A glutamate exposed on a helix stands out at this site on the Nudix hydrolase domain-containing protein: although charged, it lies against a tyrosine, an alanine and a leucine of the nanobody that serves as our binder. Every structure and outcome described here is a computational prediction, and none comes from an experiment.

Target sequence: MDRIARPSVRVVLLDPADRVLLFRTWDPGDRGAGTWWITPGGGLDDGETREAAARRELAEETGITDAEFGPVIWTRHCWFTFDGRRYFADETYHLARTRTTRVDTSGFTEYERVCMGQHRWWTVEELRRTDETVFPEGLADLVAELLRDGPPARPRWLGESRSDR

Starting nanobody: QVQLVESGGGLVQPGGSLRLSCAASGFTFSDAMMTWVRQAPGKGPEWIAVITSSGDIHRTDSTKGRFTISRDNAKNTLYLQMTSLKPEDTALYYCAKLPPKGHYGSSEYRGPGTQVTVSS

Modelled complex:
């Protein structure tokens, strides 16, 4: 097992109805894992700030370039497996709000075309009810707290996840 | 620096066959998940098939089993065997290396493509 450490960004994108955008994904190298839902995001390019990476990844994956970004709200470490190899990600979660729900995936990379395709705007209630796998764990309660209390004064540490796919 | 170079395209009659090749360098080919993608005139890219590092294959339904992806790790080469070709298969075909989760622009991990034209 080789650890590949990558600074990574995720975007908690809320629409005007306070729904969060997730993408369904799968690993062709692990047929038995099924599918799961993740936020938009990815790794930093060389020399890129986390804030710039979050905007770039959102634009690439959704076509949205005018979202109103707020602060980093959560941080976590996660381990995930892709095609039989383990990876480590040091993640920051960036709050953003958009006025539109239209998603344009024409900027997808080849990875995203193969491994991600379906997007969905989820309410907190839908996230609580679903039996589908969603990352980060506990997203429903995290978003509910965010909507109730606003962003935290300092990013909340979510811990290390070893159960991500 | 990843390099991928496709070959084997050309003009072929309906019902014909072609084998596309993708020569790879600049990375450990045997560790990579690889894919073939096509782009027809005026359409967005469409992935066709993916082969994992262990050799497992997944295919798009649109080709109805007529196209078979394979790899030769000793030669660092990816293949697409195309049979029963139809005019609707006319497209630019390119191969790509699939890195994990959204870490790159597609041009860094794809080849320039090889044109397949199916016409009587």
């Amino acid at each position: 097992m080789d650890r590949i450490a990558r600074p990574s960004v995720r975007v908690v994108l809320l629409d005007p109805a306070d729904r969060v955008l997730l993408f369904r994904t799968w690993d062709p190298g692990d047929r038995g894992a099924g599918t799961w839902w993740i936020t938009p995001g990815g790794g930093l390019d060389d020399g890129e700030t986390r804030e710039a990476a979050a905007r770039r990844e959102l634009a690439e994956e959704t076509g949205i370039t005018d979202a109103e970004f707020g602060p980093v709200i959560w941080t976590r470490h996660c381990w995930f497996t892709f095609d039989g190899r383990r990876y480590f990600a040091d993640e920051t979660y960036h709050l953003a709000r958009t006025r539109t729900t239209r998603v344009d995936t024409s900027g997808f990379t080849e990875y995203e075309r193969v491994c991600m395709g379906q997007h969905r705007w989820w309410t907190v209630e839908e996230l609580r009810r679903t039996d589908e796998t969603v990352f980060p764990e506990g997203l429903a309660d995290l978003v509910a707290e965010l909507l109730r209390d606003g962003p935290p004064a300092r990013p909340r540490w979510l811990g290390e996840s070893r159960s991500d796919r | 620096q990843v390099q991928l170079v496709e070959s084997g395209g050309g003009l072929v009659q309906p019902g014909g066959s072609l084998r596309l090749s993708c020569a790879a360098s600049g990375f450990t080919f045997s560790d990579a998940m690889m894919t073939w993608v096509r782009q027809a005139p005026g359409k967005g890219p469409e992935w066709i098939a993916v082969i994992t590092s262990s050799g497992d294959i997944h295919r798009t339904d649109s080709t109805k089993g007529r196209f078979t992806i394979s790899r030769d790790n000793a030669k660092n080469t990816l293949y697409l065997q195309m049979t029963s070709l139809k005019p609707e298969d006319t497209a630019l075909y390119y191969c790509a290396k699939l890195p994990p989760k959204g870490h790159y622009g597609s041009s860094e991990y794809r080849g320039p493509g090889t044109q397949v034209t199916v016409s009587s």

Residues are numbered sequentially along each chain, without an antibody numbering scheme, which makes that glutamate the target's Glu110. In the starting design, the binder's framework and third binding loop, CDR3, meet the helix carrying it. CDR1 and CDR2 reach the target loops around Pro28 and Asp83, while CDR3 extends to the target's Arg6 and Tyr87. Each candidate is compared with the current lead, the best design so far.

## Candidate 1: A32R and H103Q

With A32R in CDR1 and H103Q in CDR3, predicted affinity falls sharply. In the current lead, the binder's Ala32 grazes the target's Asp83, and its His103 rests against the target's Arg6. The candidate cannot be placed reliably on the target, so its contacts are unknown. Arginine may be too bulky at position 32, or glutamine may lack a useful flat ring at 103, but the two effects cannot be separated. Neither change is kept.

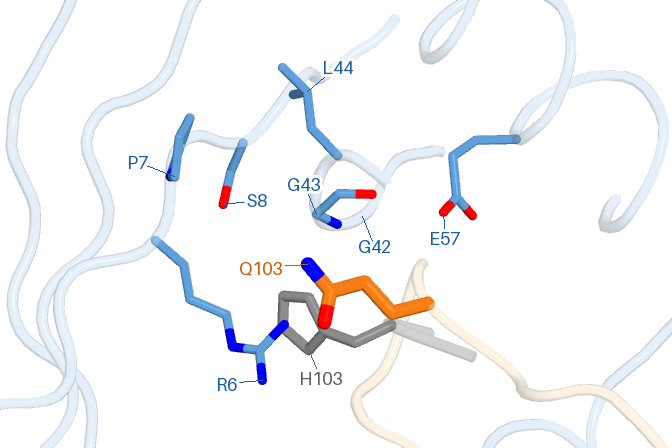
H103Q laid onto the earlier design's pose, with the old side chain gray, the new one orange and target residues, including Arg6, Ser8 and Gly43, blue. These views use one predicted model apiece and draw its polar contacts as dashes; only those that persist from model to model count as bonds in the text.

## Candidate 2: H103Y and E108N

This candidate pairs H103Y with E108N, both in CDR3, and is predicted to bind better. The binder's Tyr103 lies against the target's Arg6, as histidine did. Its Glu108 had no lasting contact, whereas Asn108 brushes the target's Glu110. A larger ring may offer arginine more surface, and removing a negative charge near a glutamate may ease repulsion. Either could account for the gain, and both pass into the current lead.

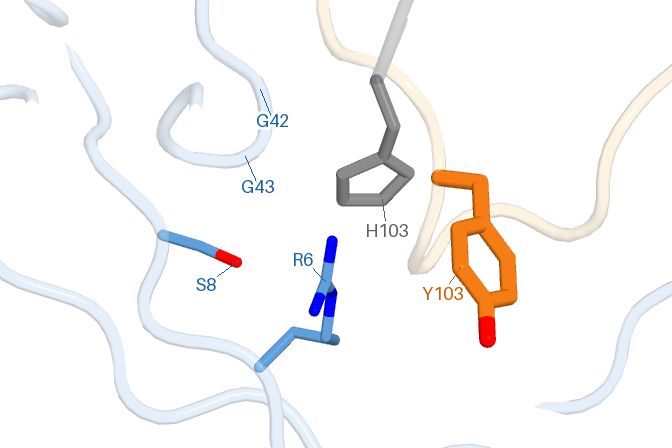
H103Y with the target's Arg6, Ser8, Gly42 and Gly43.

## Candidate 3: A96R

A96R, at the base of CDR3, makes predicted affinity fall steeply. The binder's Ala96 sits against the target's Glu110, so an arginine here might look like a ready partner for a salt bridge. Yet no dependable arrangement of the complex emerges. A salt bridge needs room as well as opposite charges, and a space suited to a methyl group probably cannot hold so long a side chain. Alanine stays.

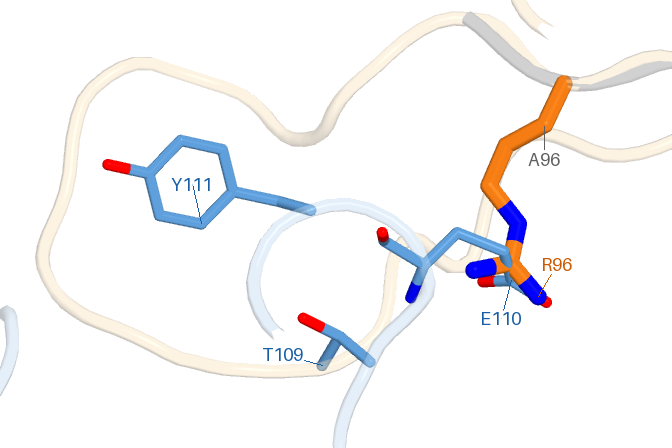
A96R laid onto the earlier design's pose, beside the target's Thr109, Glu110 and Tyr111.

## Candidate 4: M33F

Carrying M33F in CDR1, the nanobody is predicted to bind far worse. Its Met33 fits among the target's Pro28, Phe82 and Asp83, linking two parts of the site. With phenylalanine, the binder's placement becomes uncertain. Both residues are hydrophobic, but methionine can bend to follow an uneven surface, which a rigid ring probably cannot do here. The change is dropped.

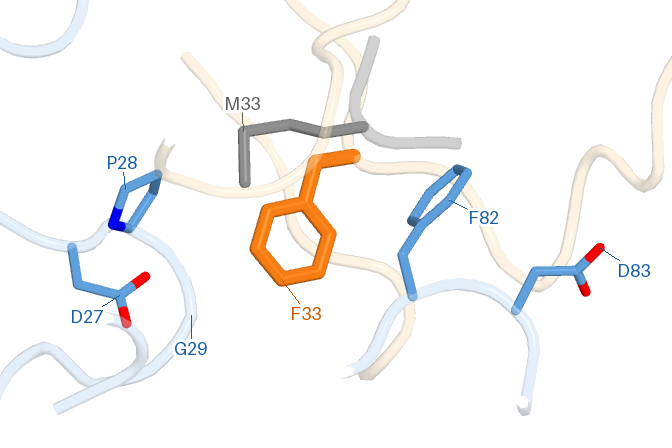
M33F among the target's Asp27, Pro28, Gly29, Phe82 and Asp83.

## Candidate 5: S107G

The CDR3 change S107G raises predicted affinity. The binder's Ser107 has no consistent partner on the target, and Gly107 makes only glancing contact with the target's Asp45, too little to explain the gain. Glycine allows backbone angles that other residues disfavor, so it may help the loop settle. The current lead now includes Gly107.

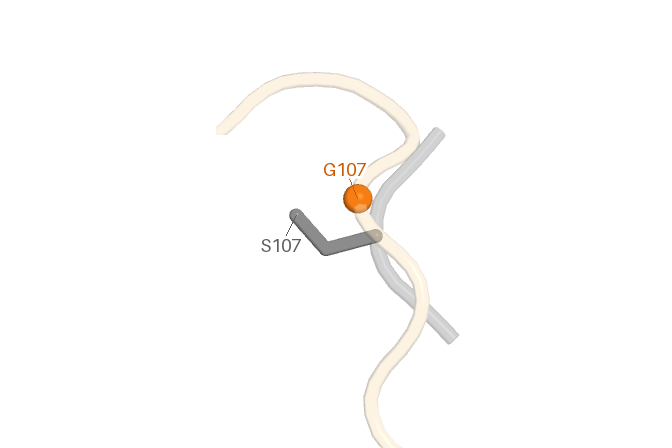
S107G, with no target residue near enough to be drawn.

## Candidate 6: H58E

When H58E is made in CDR2, predicted affinity falls a long way. The binder's His58 nestles against the target's Trp26, Pro28 and Arg31 and forms a hydrogen bond to the Pro28 backbone. The glutamate version yields no trustworthy model of the complex. Although glutamate could in principle attract Arg31, it has no ring and, when charged, cannot donate a side-chain hydrogen bond. Those losses plausibly matter more, and histidine remains.

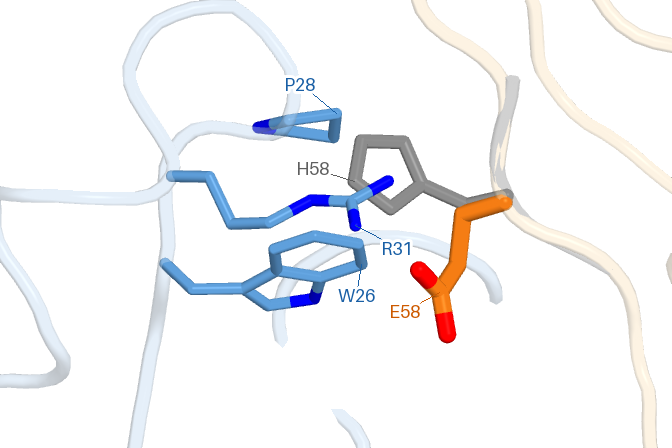
H58E laid onto the earlier design's pose, with the target's Trp26, Pro28 and Arg31.

## Candidate 7: L98T and Y103E

Two CDR3 changes, L98T and Y103E, give a candidate predicted to bind much worse. In the current lead, Leu98 covers the target's Glu110, Tyr111 and Val114, while the binder's Tyr103 touches the target's Arg6, Tyr87 and Phe88. No clear binding position is found for the candidate. Threonine offers less hydrophobic surface than leucine, and glutamate puts a charge where a ring met other rings. Either or both may be responsible, and both are discarded.

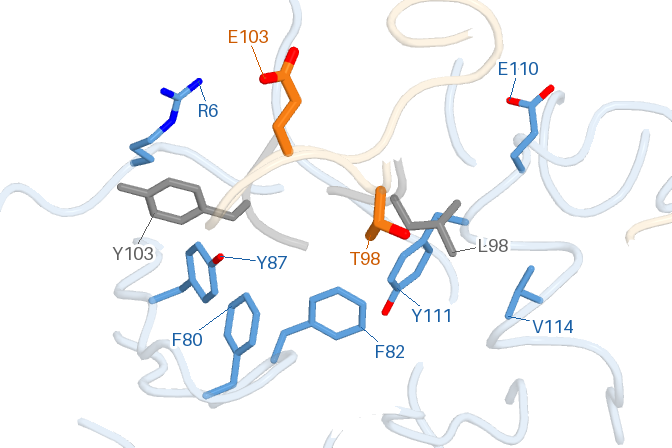
Y103E and L98T laid onto the earlier design's pose, with target residues including Arg6, Tyr87, Glu110, Tyr111 and Val114.

## Candidate 8: A96R

A96R is now made in a design containing Gly107, and predicted affinity again falls sharply. The binder's Ala96 still abuts the target's Glu110 in the current lead, and arginine again leaves the complex poorly defined. The glycine farther along CDR3 evidently does not relieve the suspected crowding, so the current lead stands.

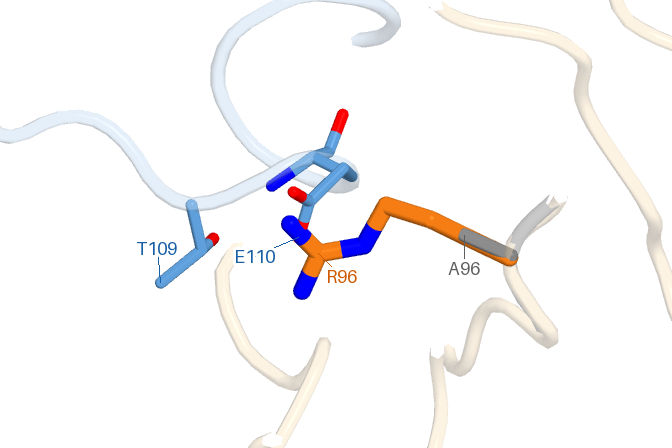
A96R laid onto the earlier design's pose, next to the target's Thr109 and Glu110.

## Candidate 9: Y103H and Y104F

Combining Y103H and Y104F in CDR3 lowers predicted affinity. The binder's residue 103 keeps its contact with the target's Arg6 but trades Tyr87 and Phe88 for Ala5 and Phe80. The binder's Tyr104 lay against Arg6 and shared a backbone hydrogen bond with the target's Gly43, whereas Phe104 only skims the target's Gly43 and Glu57. Losing a backbone bond through side-chain changes suggests that the loop shifts, though we cannot say which change moves it. The pair is set aside.

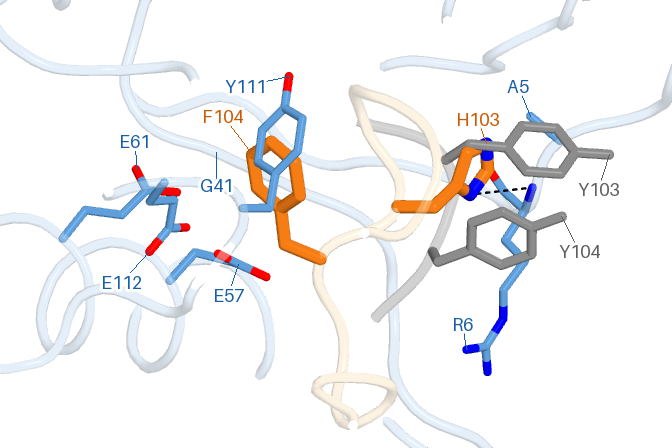
Y103H and Y104F with target residues including Ala5, Arg6, Gly41 and Glu57.

## Candidate 10: A96I and G105A

With A96I and G105A in CDR3, the design is predicted to bind far worse. The binder's Ala96 adjoins the target's Glu110, and its Gly105 lightly touches the target's Gly43, Leu44 and Asp45. Once both are enlarged, the binder has no convincing placement. Crowding at position 96 would agree with the arginine results, but losing glycine's flexibility could also contribute. Both small residues are retained.

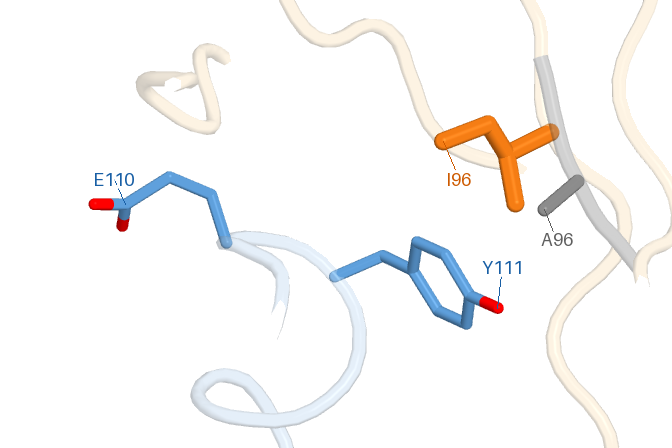
A96I beside the target's Glu110 and Tyr111.

## Candidate 11: H58Y

H58Y puts a different ring into CDR2, and predicted affinity falls heavily. The model is too uncertain to show whether tyrosine keeps any of histidine's contacts with the target's Trp26, Pro28 and Arg31. Taken with H58E, this suggests that neither polarity nor an aromatic ring alone is enough. The position seems to need histidine's compact shape and hydrogen-bonding geometry, and the binder keeps it.

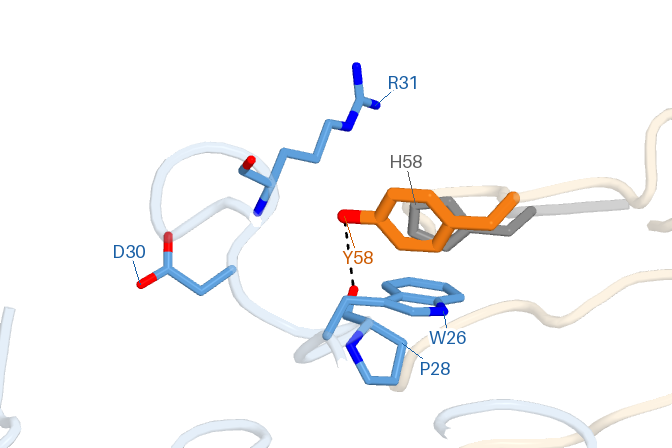
H58Y with the target's Trp26, Pro28, Asp30 and Arg31.

## Candidate 12: G102Q and Y104F

G102Q accompanies Y104F in CDR3, and predicted affinity rises. The binder's Gln102 preserves the backbone hydrogen bond that glycine made to the target's Ser8 and adds contact with the target's Phe80. The binder's residue 104 leaves the target's Arg6 and Gly43 to lie against its Tyr87.

Both new side chains thus meet aromatic target residues, a plausible source of the gain. Notice that Y104F also appears in candidate 9, with different contacts and the opposite outcome, so its own contribution remains unknown. Both changes join the current lead.

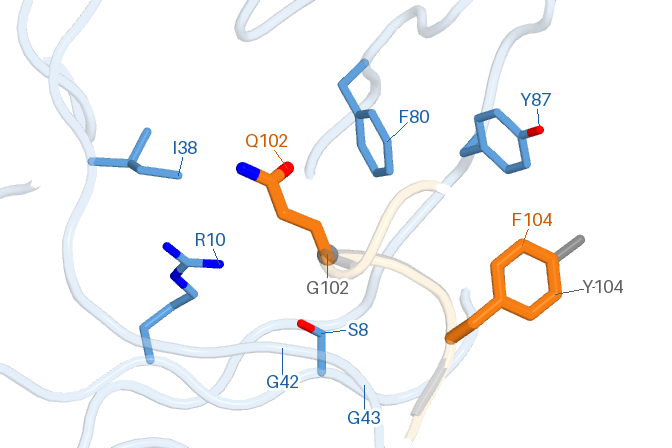
G102Q and Y104F with target residues including Ser8, Gly43, Phe80 and Tyr87.

## Candidate 13: T35S

T35S removes a methyl group from CDR1, and the candidate is predicted to bind much worse. Threonine and serine alike make only faint contact with the target's Val114, so the contacts do not explain this result. Threonine may help support the nanobody's own structure, and it stays.

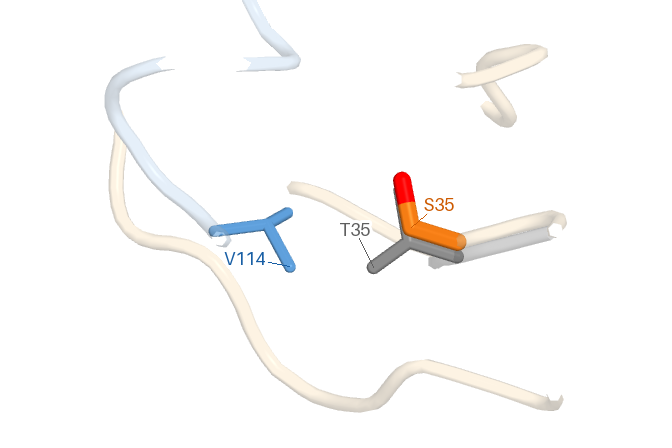
T35S near the target's Val114.

## Candidate 14: P100G

After P100G in CDR3, predicted affinity falls steeply. The binder's Pro100 is cradled by the target's Phe80, Phe82 and Tyr87, while the glycine version cannot be positioned with confidence. Proline both presents a nonpolar ring and restrains the backbone. Glycine does neither, so the change probably costs packing and loop shape together. It is not carried forward.

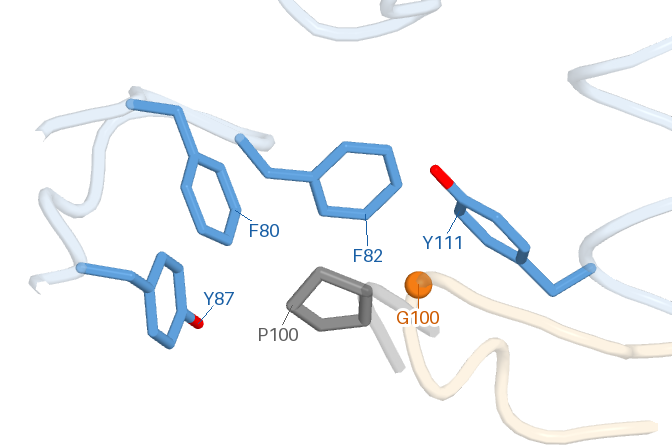
P100G laid onto the earlier design's pose, with the target's Phe80, Phe82, Tyr87 and Tyr111.

## Candidate 15: Y103R

The candidate with Y103R in CDR3 is predicted to bind far worse. The binder's Tyr103 lies against the target's Arg6, Phe80 and Tyr87. Arginine is modelled elsewhere, forming a salt bridge with the target's Glu60 close to the positive charge of its Arg56. The new pairing apparently cannot repay the lost packing and the nearby repulsion. This single change supports what the paired ones hint at, a preference for tyrosine here, and the current lead is unchanged.

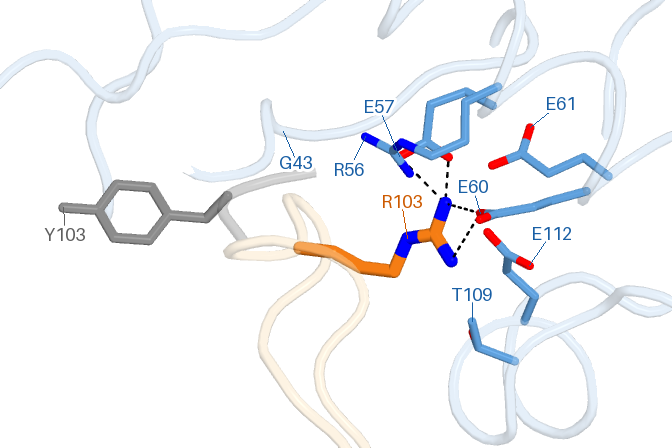
Y103R, with the old binder laid onto the new pose and target residues including Arg56, Glu57 and Glu60.

## Candidate 16: K101E

K101E reverses a charge in CDR3, and predicted affinity falls. In the current lead, Lys101 forms salt bridges with the target's Glu57 and Glu60, despite its Arg56 nearby, and rests on the target's Tyr111 and Glu112. Glutamate keeps the Tyr111 contact and a backbone hydrogen bond with the target's Gly43, but loses both salt bridges and approaches the target's Glu61. This mostly acidic patch appears to favor a positive partner, so lysine is retained.

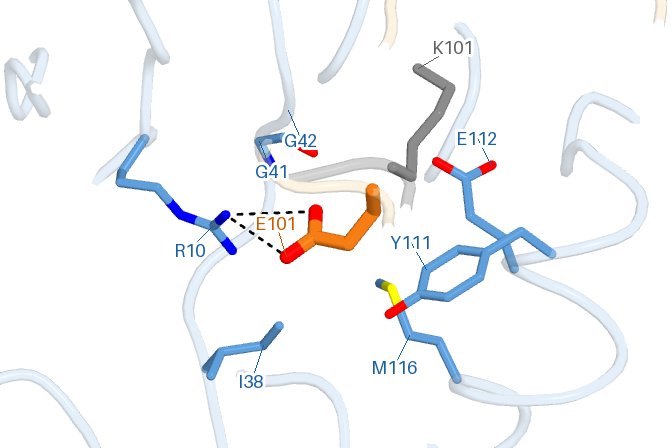
K101E with target residues including Arg10, Ile38, Tyr111 and Glu112.

## What this target wants from a binder

The highest-ranked design is candidate 12, which is predicted to bind far better than the starting nanobody. It carries G102Q, H103Y, Y104F, S107G and E108N, all in CDR3.

Final sequence: QVQLVESGGGLVQPGGSLRLSCAASGFTFSDAMMTWVRQAPGKGPEWIAVITSSGDIHRTDSTKGRFTISRDNAKNTLYLQMTSLKPEDTALYYCAKLPPKQYFGSGNYRGPGTQVTVSS

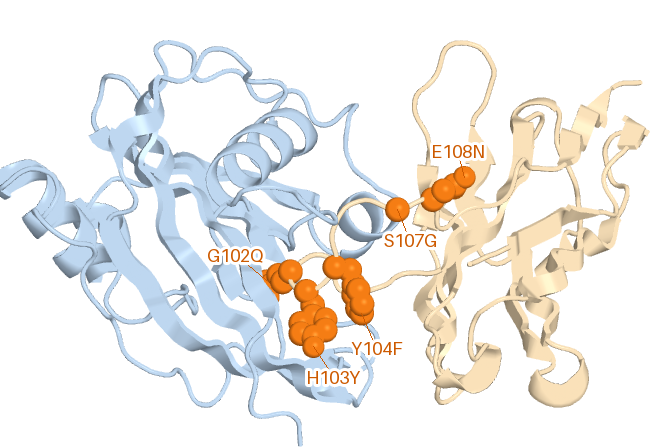
The whole final complex, with the target pale blue, the binder pale orange and the side chains that differ from the start as orange spheres.

The predictions favor a CDR3 that covers the target's aromatic patch of Phe80, Phe82 and Tyr87. Proline at binder position 100 and tyrosine at 103 have the clearest support, while Gln102 and Phe104 are favored as a pair. The same loop fares best with a positive Lys101 facing the target's Glu57 and Glu60, and with a flexible glycine at 107.

Along the target helix bearing Glu110 and Val114, the favored binder has a small Ala96, a hydrophobic Leu98 and threonine at 35. Around the target's Pro28, it has a pliable Met33 and a compact, hydrogen-bonding His58. The binder's Asp31, Ser53 and Tyr94 add polar links to the target's Arg85, Asp83 and Glu110 respectively, though no candidate tests them.

The predictions argue against bulk at binder position 96, a negative charge at 101, and giving up the rings at 100 or 103. They also caution against seemingly mild swaps at 33, 35 and 58, and against sacrificing a close fit merely to place a charge near its opposite.